# Antibody Fv variants against Speedy protein B-like

The target was Speedy protein B-like, from Eutheria: MHEKRQRESTVEPEHHEVFNRLLEDPVIQRFLAWDKKLRVSDKYLLSMVIAYFSRAGLFSWQYQRIHFFLALYLASDMEEDNQAPKQAIFFFLYGKSHFHRPMFHKLRFQFIRSMYWNIRVSREECEEIQAYDPEHWVWGRDRALIA

The starting Fv, numbered sequentially along its heavy (H:) and light (L:) chains, with target residues left unprefixed below: VH: EVQLVESGGGLIQPGGSLRLSCAASGLTLSNNAMSWVRQAPGKGLEWVSVILPKGSTYYADSVKGRFTISRDNSKNTLYLQMNSLRAEDTAVYYCARDDYGFDSWGQGTLVTVSS VL: DIQMTQSPSSLSASVGDRVTITCQASQDKISFFNWYQQKPGKAPKLLIYDTSFLETGVPSRFSGSGSGTDFTFTISSLQPEDIATYYCQQRRDNRSTFGQGTRLEIK

Structure prediction before any mutation:
Amino acid sequence: MHEKRQRESTVEPEHHEVFNRLLEDPVIQRFLAWDKKLRVSDKYLLSMVIAYFSRAGLFSWQYQRIHFFLALYLASDMEEDNQAPKQAIFFFLYGKSHFHRPMFHKLRFQFIRSMYWNIRVSREECEEIQAYDPEHWVWGRDRALIA
Amino acid sequence: EVQLVESGGGLIQPGGSLRLSCAASGLTLSNNAMSWVRQAPGKGLEWVSVILPKGSTYYADSVKGRFTISRDNSKNTLYLQMNSLRAEDTAVYYCARDDYGFDSWGQGTLVTVSS
Amino acid sequence: DIQMTQSPSSLSASVGDRVTITCQASQDKISFFNWYQQKPGKAPKLLIYDTSFLETGVPSRFSGSGSGTDFTFTISSLQPEDIATYYCQQRRDNRSTFGQGTRLEIK
């Protein structure tokens, strides 16, 4: 029996599978390589992406490249006090284009709404997500190891 | 045109139970988040509960454990089961479509809890 | 629970006046604010969502702004039909919370 909690949905194996599929995307691979200082894609921010996939209510096949970046943008906005990290994500996708900003923010609103504004992710939840596959290479993306 | 019509309100003693209904037309309940919002006489608005398209539910702390939101998709009807009613539950109860904000509302049904 | 403090609780103004209503949330971090109008005996009506976006059909004299915990609703030139009670609403953490309301009357 699945016990409902008021806070959120539970992360399941299918959400990890979606994340893993998206890591094979060439644009996402270039993004992760570009972020050498792990300012916008450390292990905690990537854990939050998986948590958001568990809450957004899409079928596994509906998650696309844009959802990875929307989730990461939102995670950065939640965890960082300044605007530079999340704007770097937008810049990576679209450069200096003002044309794409209205559409991106519309997609962001739709994504937040699909989660019913359940956008906080605890450190404990992030650690549970990492523990699903502790040997995954993304968990080596640790800001504490970069001086 | 979206129409939401609440019913089932009335006078009940403390500790009693009531079930409210919200008949919907012009929208499909299984495709929309739906909320209950209440307003005590002369007071402000208070969100009560939501049911999401996938069936997940959330509740305000003031009603959690006593109220249950549900729906019957075949009748396109939203429900609020209210148990262990208290005087502070006295209010007009609205159902509303829950989008970016509450963008469609019924006219409300009055629940009075009084001995 | 998130607490919402809406100010003022009541307000009297003349037609043509600029009217300002504020809401302050007890917690911050990505606040999603909406504003509603409720006329006597009627259900509320959504005017503004996500701080500053006007709902379809809402006159441009209505506007919203703010960030963090402090949000403002403005009527640039009060009209007779704007007599109502106004509510802010915050959406966060799978919940919605309303301010206590501001009753607006014409002098």
């Amino acid at each position: 029996m699945h016990e409902k909690r008021q806070r959120e949905s539970t992360v399941e194996p299918e959400h990890h599978e979606v994340f893993n599929r998206l890591l094979e995307d060439p644009v996402i691979q270039r993004f992760l390589a570009w972020d050498k200082k792990l300012r916008v894609s450390d292990k905690y921010l990537l854990s939050m992406v998986i948590a958001y996939f568990s809450r957004a209510g899409l079928f596994s096949w509906q998650y696309q490249r844009i959802h990875f970046f929307l989730a990461l943008y939102l995670a950065s906005d939640m965890e960082e006090d300044n605007q530079a990290p999340k704007q770097a994500i937008f810049f990576f996708l679209y450069g200096k284009s003002h044309f794409h900003r209205p559409m991106f923010h519309k997609l962001r609103f739709q994504f937040i709404r699909s989660m019913y504004w359940n956008i906080r992710v605890s450190r404990e939840e992030c650690e549970e997500i990492q523990a699903y596959d502790p040997e995954h290479w993304v968990w080596g993306r640790d800001r504490a190891l970069i001086a | 045109e979206v129409q939401l019509v609440e019913s089932g309100g009335g006078l009940i003693q403390p500790g009693g139970s009531l079930r409210l209904s919200c008949a919907a037309s012009g929208l499909t309940l299984s495709n929309n988040a739906m909320s209950w919002v209440r307003q005590a006489p002369g007071k402000g608005l208070e969100w009560v509960s939501v049911i999401l398209p996938k069936g997940s539910t959330y509740y305000a702390d003031s009603v959690k454990g006593r109220f249950t939101i549900s729906r019957d998709n075949s009748k396109n009807t939203l429900y609020l089961q209210m148990n262990s009613l208290r005087a502070e539950d006295t209010a007009v109860y609205y159902c509303a479509r829950d989008d970016y904000g509450f963008d469609s509302w019924g006219q409300g049904t009055l629940v009075t809890v009084s001995s | 629970d998130i607490q919402m403090t809406q100010s003022p609780s009541s307000l009297s103004a003349s037609v043509g006046d600029r009217v300002t209503i504020t809401c302050q949330a007890s917690q911050d971090k990505i606040s999603f604010f909406n504003w509603y109008q409720q006329k006597p005996g009627k259900a509320p009506k959504l005017l503004i969502y996500d701080t500053s976006f006007l709902e379809t059909g809402v006159p441009s004299r209505f506007s919203g702004s703010g960030s963090g915990t402090d949000f403002t609703f403005t009527i640039s030139s009060l009209q007779p039909e704007d007599i109502a009670t106004y509510y802010c609403q915050q959406r966060r953490d799978n919940r919605s919370t309303f301010g206590q309301g501001t009753r607006l009357e014409i002098k």

Every structure and binding outcome here was computed, and nothing was measured.

Variant 1. The edit put lysine in place of L:Asn94, a CDR-L3 residue that only grazed the target loop at Tyr116, Trp117 and Asn118. In a word, predicted binding was better. L:Lys94 formed a backbone-to-backbone hydrogen bond with Tyr116 and lay against Asn118. It made no salt bridge, so any gain probably came from a closer fit between the loops more than from the charge. This variant became the parent sequence.

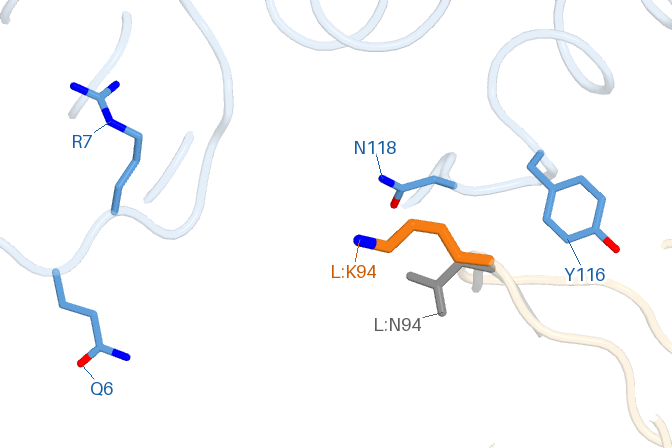
Lysine in place of L:Asn94 near Tyr116 and Asn118, with the old side chain gray, the new one orange and target residues blue. Each close-up shows one of several predicted models, with close polar atoms joined by dashes; only those that persist from model to model count as bonds in the text.

Variant 2. Methionine went in place of H:Leu52, which rested on Tyr116 from CDR-H2. When this edit entered the parent sequence, predicted binding improved. H:Met52 touched the same tyrosine, while L:Phe53 lost its contact with Phe109. A flexible methionine may settle more easily against an aromatic ring, but the contacts did not explain the gain. The edit was carried forward.

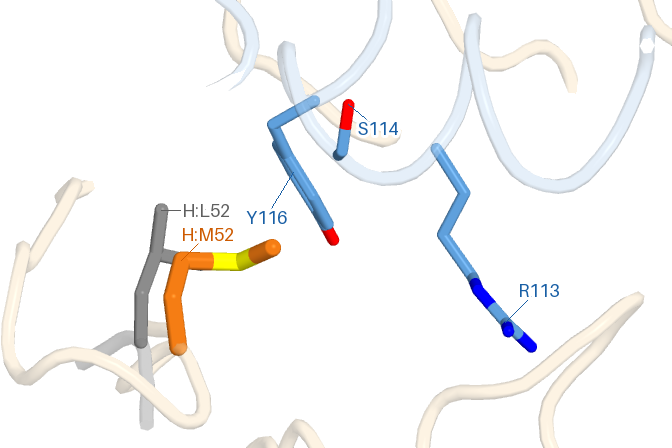
Methionine in place of H:Leu52, with Arg113, Ser114 and Tyr116.

Variant 3. Histidine went in place of H:Tyr100, the CDR-H3 residue that lay against Phe109 on a target helix. With histidine, predicted binding weakened sharply. The complex could not be modelled with confidence, so no new contacts could be read. The smaller, more polar ring probably covered the hydrophobic Phe109 poorly. The parent sequence kept tyrosine.

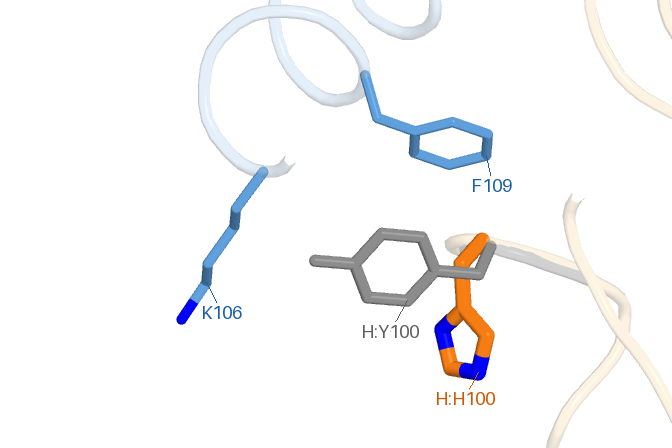
Histidine in place of H:Tyr100, overlaid on the parent's pose beside Lys106 and Phe109.

Variant 4. This variant had histidine in place of L:Lys29 and threonine in place of L:Arg91. The CDR-L1 lysine had formed a salt bridge with Asp81, and the CDR-L3 arginine had hydrogen-bonded to Tyr116 and leaned on Trp117. For this pair, predicted binding deteriorated greatly. The binder shifted, with L:His29 hydrogen-bonding to Arg120 and L:Thr91 touching Phe109 and Trp117. CDR-H3 gained contacts with Lys106, Gln110 and Arg113, but H:Val50 and H:Asp98 let go of Tyr116. The new contacts may not have made up for the lost ones, though neither edit could be blamed individually. Both were dropped.

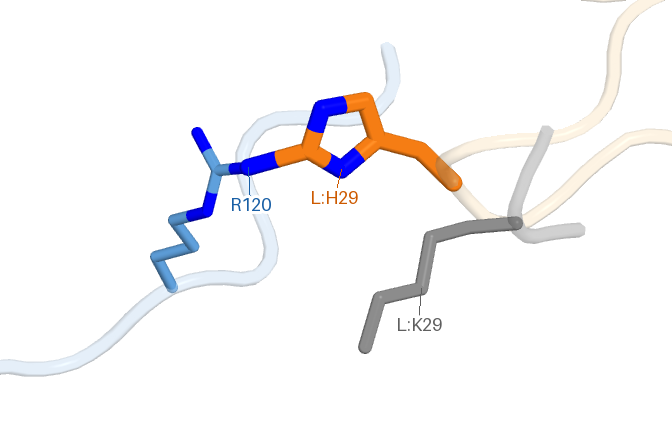
Histidine in place of L:Lys29 near Arg120, with the old binder overlaid on the new pose.

Variant 5. Serine went in place of H:Asp99, which formed a salt bridge from CDR-H3 to Arg113. The predicted change in binding was a large decrease. No reliable pose emerged. A short, neutral serine cannot balance an arginine's charge, and that pairing may have been an anchor in this parent sequence. Aspartate stayed.

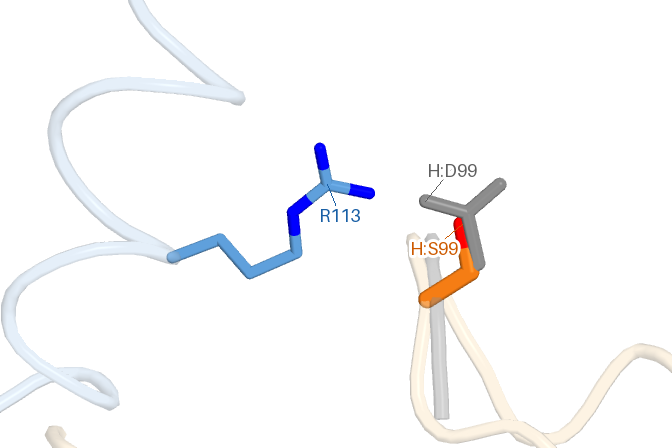
Serine in place of H:Asp99, overlaid on the parent's pose beside Arg113.

Variant 6. Isoleucine went in place of L:Arg91, and asparagine returned in place of L:Lys94. The arginine had touched Tyr116 and Trp117, and the lysine Tyr116 and Asn118. Summed up in a word, the prediction was better. The pose shifted, bringing L:Ile91 against Phe109 and Trp117, and L:Asn94 against Trp117. H:Asp98 traded its hydrogen bond to Tyr116 for a salt bridge and a backbone hydrogen bond to Arg113. H:Tyr100 reached Lys106, while H:Val50 and H:Tyr58 left Tyr116.

A nonpolar side chain plausibly suited the two aromatic rings. Threonine had reached the same rings in variant 4 with a far poorer prediction, but it is more polar and came with a different second edit. Neither edit here was tried alone on this parent sequence, and both were carried forward.

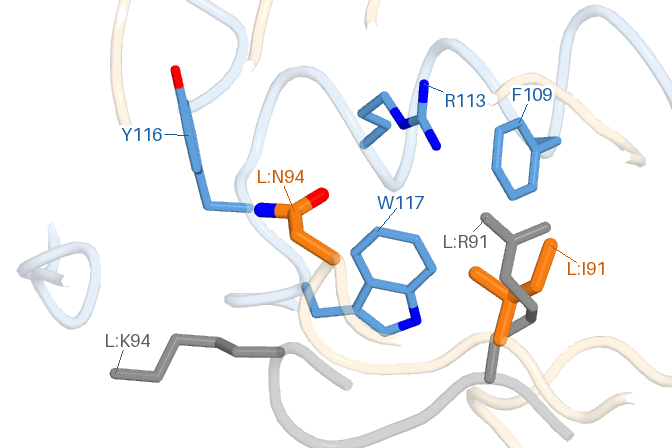
Isoleucine in place of L:Arg91 and asparagine in place of L:Lys94 near Phe109, Arg113, Tyr116 and Trp117, with the old binder overlaid on the new pose.

Variant 7. The edits were phenylalanine in place of H:Tyr58 and glycine in place of L:Asp93. The CDR-H2 tyrosine had rested on Glu3, and the CDR-L3 aspartate had only brushed Trp117. When both were introduced, predicted binding held steady. H:Phe58 lay against Tyr116, as did H:Ser56 and L:Asn94, and L:Gly93 remained at the fringe of Trp117. The extra contacts with Tyr116 brought no evident benefit, and neither edit was kept.

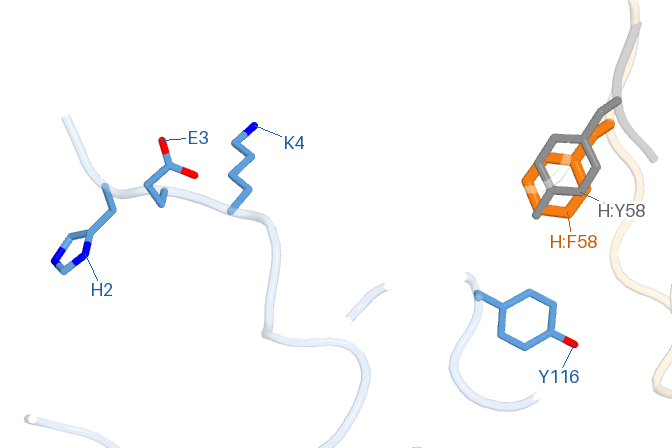
Phenylalanine in place of H:Tyr58, with His2, Glu3, Lys4 and Tyr116.

Variant 8. Arginine went in place of H:Lys54, a CDR-H2 residue in glancing contact with Gly57 and Tyr116. With arginine, modelled binding stayed about the same. H:Arg54 hydrogen-bonded to the Ser114 backbone and leaned on Tyr116, but it also came close to Arg7. Repulsion between the two positive charges may have offset the new contacts. The parent sequence was unchanged.

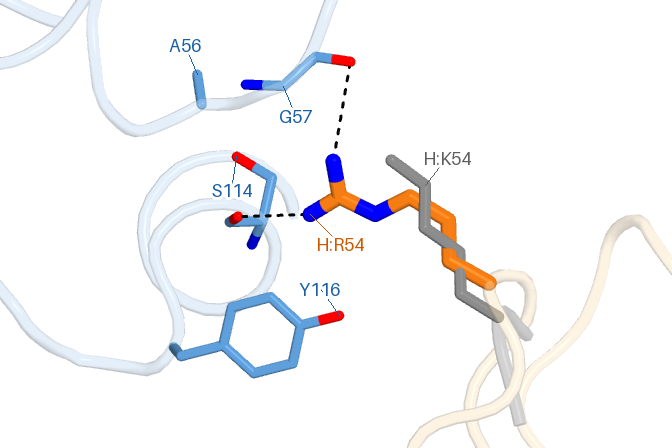
Arginine in place of H:Lys54, with Ala56, Gly57, Ser114 and Tyr116.

Variant 9. Leucine went in place of H:Tyr100, which by then lay against both Lys106 and Phe109. For this variant, binding was predicted to deteriorate severely. As with histidine, the complex had no dependable pose. Leucine offered hydrophobicity without a ring, and histidine a small ring with little hydrophobicity, so the site seemed to need tyrosine's broad aromatic face, or possibly its hydroxyl. The edit was discarded.

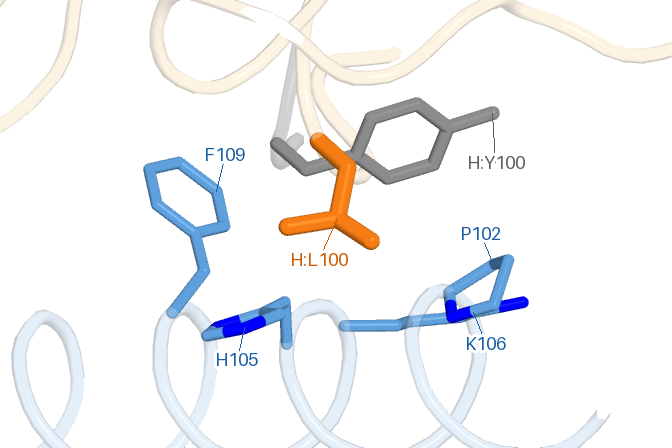
Leucine in place of H:Tyr100, with Pro102, His105, Lys106 and Phe109.

Variant 10. Serine went in place of H:Tyr58, whose ring touched Glu3 near the target's N-terminus. The predicted change in binding was essentially none. H:Ser58 made no lasting contact with the target. Together with variant 7, this suggested that the contact with Glu3 contributed little. Tyrosine was retained.

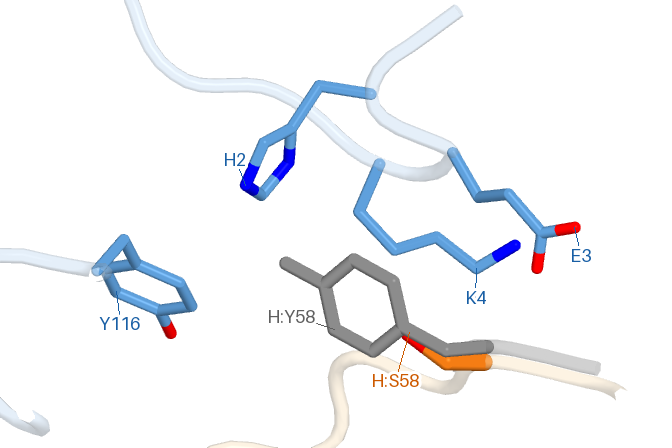
Serine in place of H:Tyr58, with His2, Glu3, Lys4 and Tyr116.

Variant 11. Glutamate went in place of L:Arg95, which formed a salt bridge from CDR-L3 to Glu3. In a word, the predicted effect was neutral. L:Glu95 had no consistent partner on the target. Since even reversing the charge made little difference, the bridge was probably weak, as exposed ion pairs near a chain end often are. The edit was not kept.

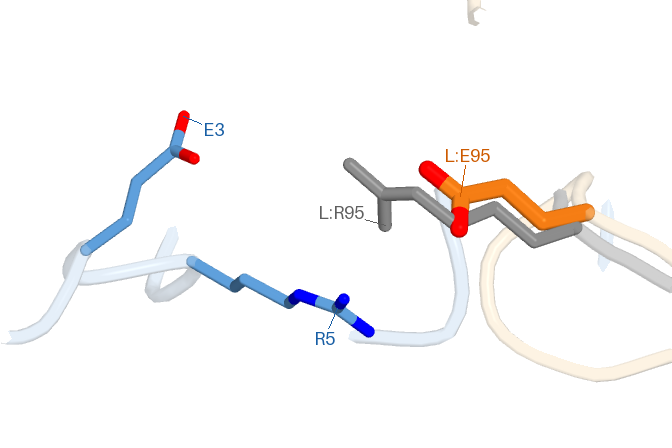
Glutamate in place of L:Arg95, with Glu3 and Arg5.

Variant 12. Histidine went in place of the same L:Arg95, the partner of Glu3. When it was introduced, predicted binding held level. L:His95 merely skimmed Met1. Elsewhere, H:Tyr58 and L:Asn94 met Tyr116, and H:Asp99 formed a salt bridge with Arg113, without a net gain. The bridge to Glu3 again appeared dispensable, and the parent sequence stood.

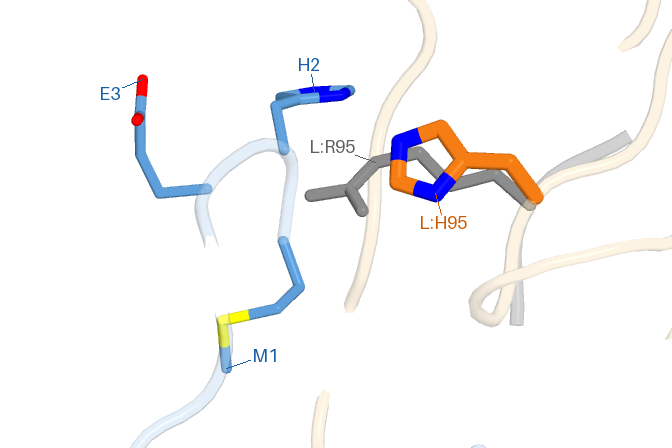
Histidine in place of L:Arg95, with Met1, His2 and Glu3.

Variant 13. Two CDR-H2 edits came together: phenylalanine in place of H:Met52, which lay against Arg113, and arginine in place of H:Ser56, which scarcely reached Tyr116. With these, predicted binding improved. H:Phe52 spanned Arg113 and Tyr116, and H:Arg56 also rested on Tyr116. L:Asn94 moved from Trp117 to Tyr116, touching it and hydrogen-bonding to its backbone, while L:Lys29 lost a hydrogen bond to the Glu80 backbone. Aromatic rings and arginine's flat guanidinium group pair well, so the larger side chains may have enclosed Tyr116 more fully. Their separate shares were unknown, and both entered the parent sequence.

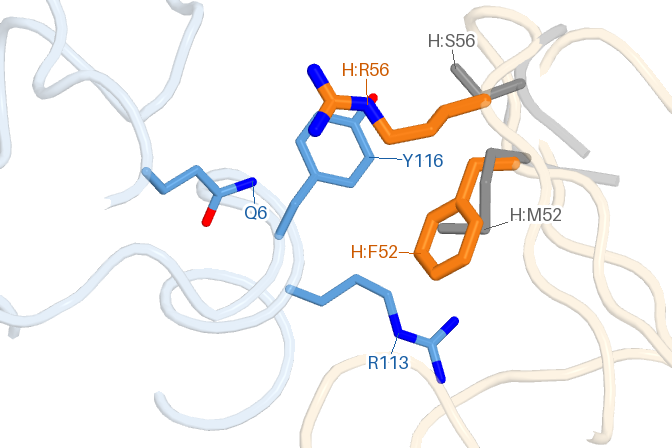
Phenylalanine in place of H:Met52 and arginine in place of H:Ser56, with Gln6, Arg113 and Tyr116.

Variant 14. Tyrosine went in place of L:Arg92, a CDR-L3 residue at the very edge of Trp117. For this variant, predicted binding persisted largely unchanged. L:Tyr92 did settle against Trp117. That tryptophan was already met by L:Phe32 and L:Ile91, so another neighbor perhaps had little to add. Arginine stayed.

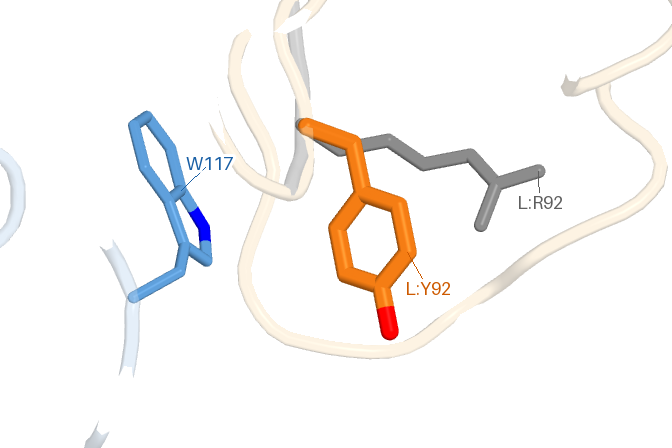
Tyrosine in place of L:Arg92, with Trp117.

Variant 15. The edits were threonine in place of H:Asp99 and leucine in place of L:Phe53. The aspartate had made a backbone hydrogen bond to Arg113, and the CDR-L2 phenylalanine had covered Arg101, Pro102 and His105. The predicted change in binding was a decrease. H:Thr99 kept the hydrogen bond, but L:Leu53 reached only His105. The cost could have come from the smaller footprint on the helix or, as suspected in variant 5, from removing a negative charge near Arg113. Both edits were dropped.

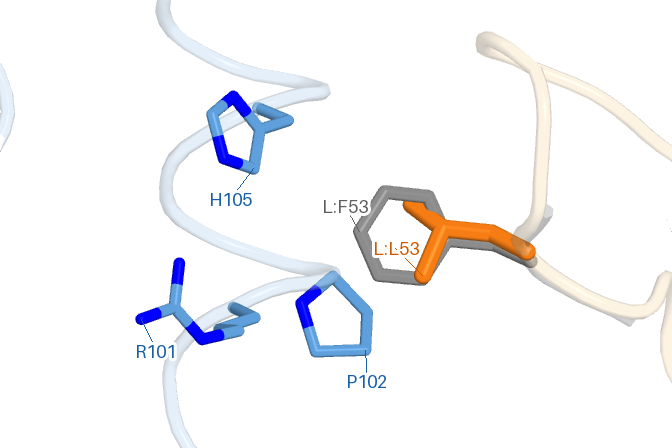
Leucine in place of L:Phe53, with Arg101, Pro102 and His105.

Variant 16. Tyrosine went in place of L:Lys29, which lay against Met78, hydrogen-bonded to its backbone and formed a salt bridge with Asp81. Put in a word, the prediction was neutral. L:Tyr29 held no stable contact with the target, so the lysine's interactions apparently counted for little in this pose. That cautioned against attributing the result of variant 4 to the lost salt bridge alone. The edit was not adopted.

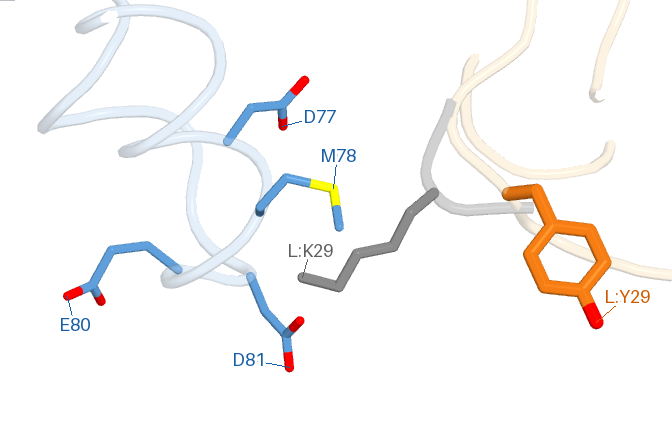
Tyrosine in place of L:Lys29, with Asp77, Met78, Glu80 and Asp81.

The best design overall was variant 13, which had a confidently modelled interface and far better predicted binding than the start. It differed from the start by H:Phe52, H:Arg56 and L:Ile91, since position L:94 had returned to asparagine.

Its sequence was: VH: EVQLVESGGGLIQPGGSLRLSCAASGLTLSNNAMSWVRQAPGKGLEWVSVIFPKGRTYYADSVKGRFTISRDNSKNTLYLQMNSLRAEDTAVYYCARDDYGFDSWGQGTLVTVSS VL: DIQMTQSPSSLSASVGDRVTITCQASQDKISFFNWYQQKPGKAPKLLIYDTSFLETGVPSRFSGSGSGTDFTFTISSLQPEDIATYYCQQIRDNRSTFGQGTRLEIK

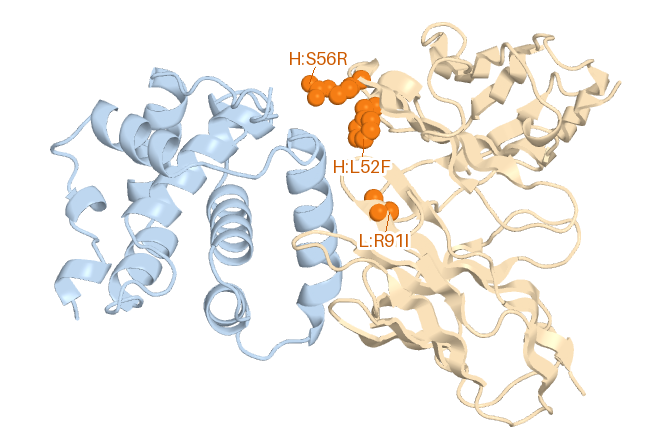
The final complex, with the target pale blue, the binder pale orange and the side chains that differ from the start as orange spheres.

The predictions favored a binder centered on the target's Phe109, Arg113, Tyr116 and Trp117. Phe109 was best served by tyrosine at H:100, with nonpolar L:Ile91 and L:Phe32 joining it to Trp117. Arg113 suited acidic neighbors at H:98 and H:99. Around Tyr116, the favored combination was an aromatic ring at H:52 and a long arginine at H:56, with L:Asn94 bonding to the backbone. In the final model, L:Ile30 also filled a largely hydrophobic patch at Leu74, Met78, Ile112 and Ile119, and L:Asp50 paired with Arg108, though neither position was varied.

The predictions argued against histidine or leucine at H:100 and against removing the acid at H:99. Less certainly, because the edits came in pairs, they disfavored leucine at L:53 and the combination of L:His29 with L:Thr91. Contacts with Glu3, the salt bridge to Asp81 in the final pose and further packing on Trp117 from L:92 made little difference to predicted binding.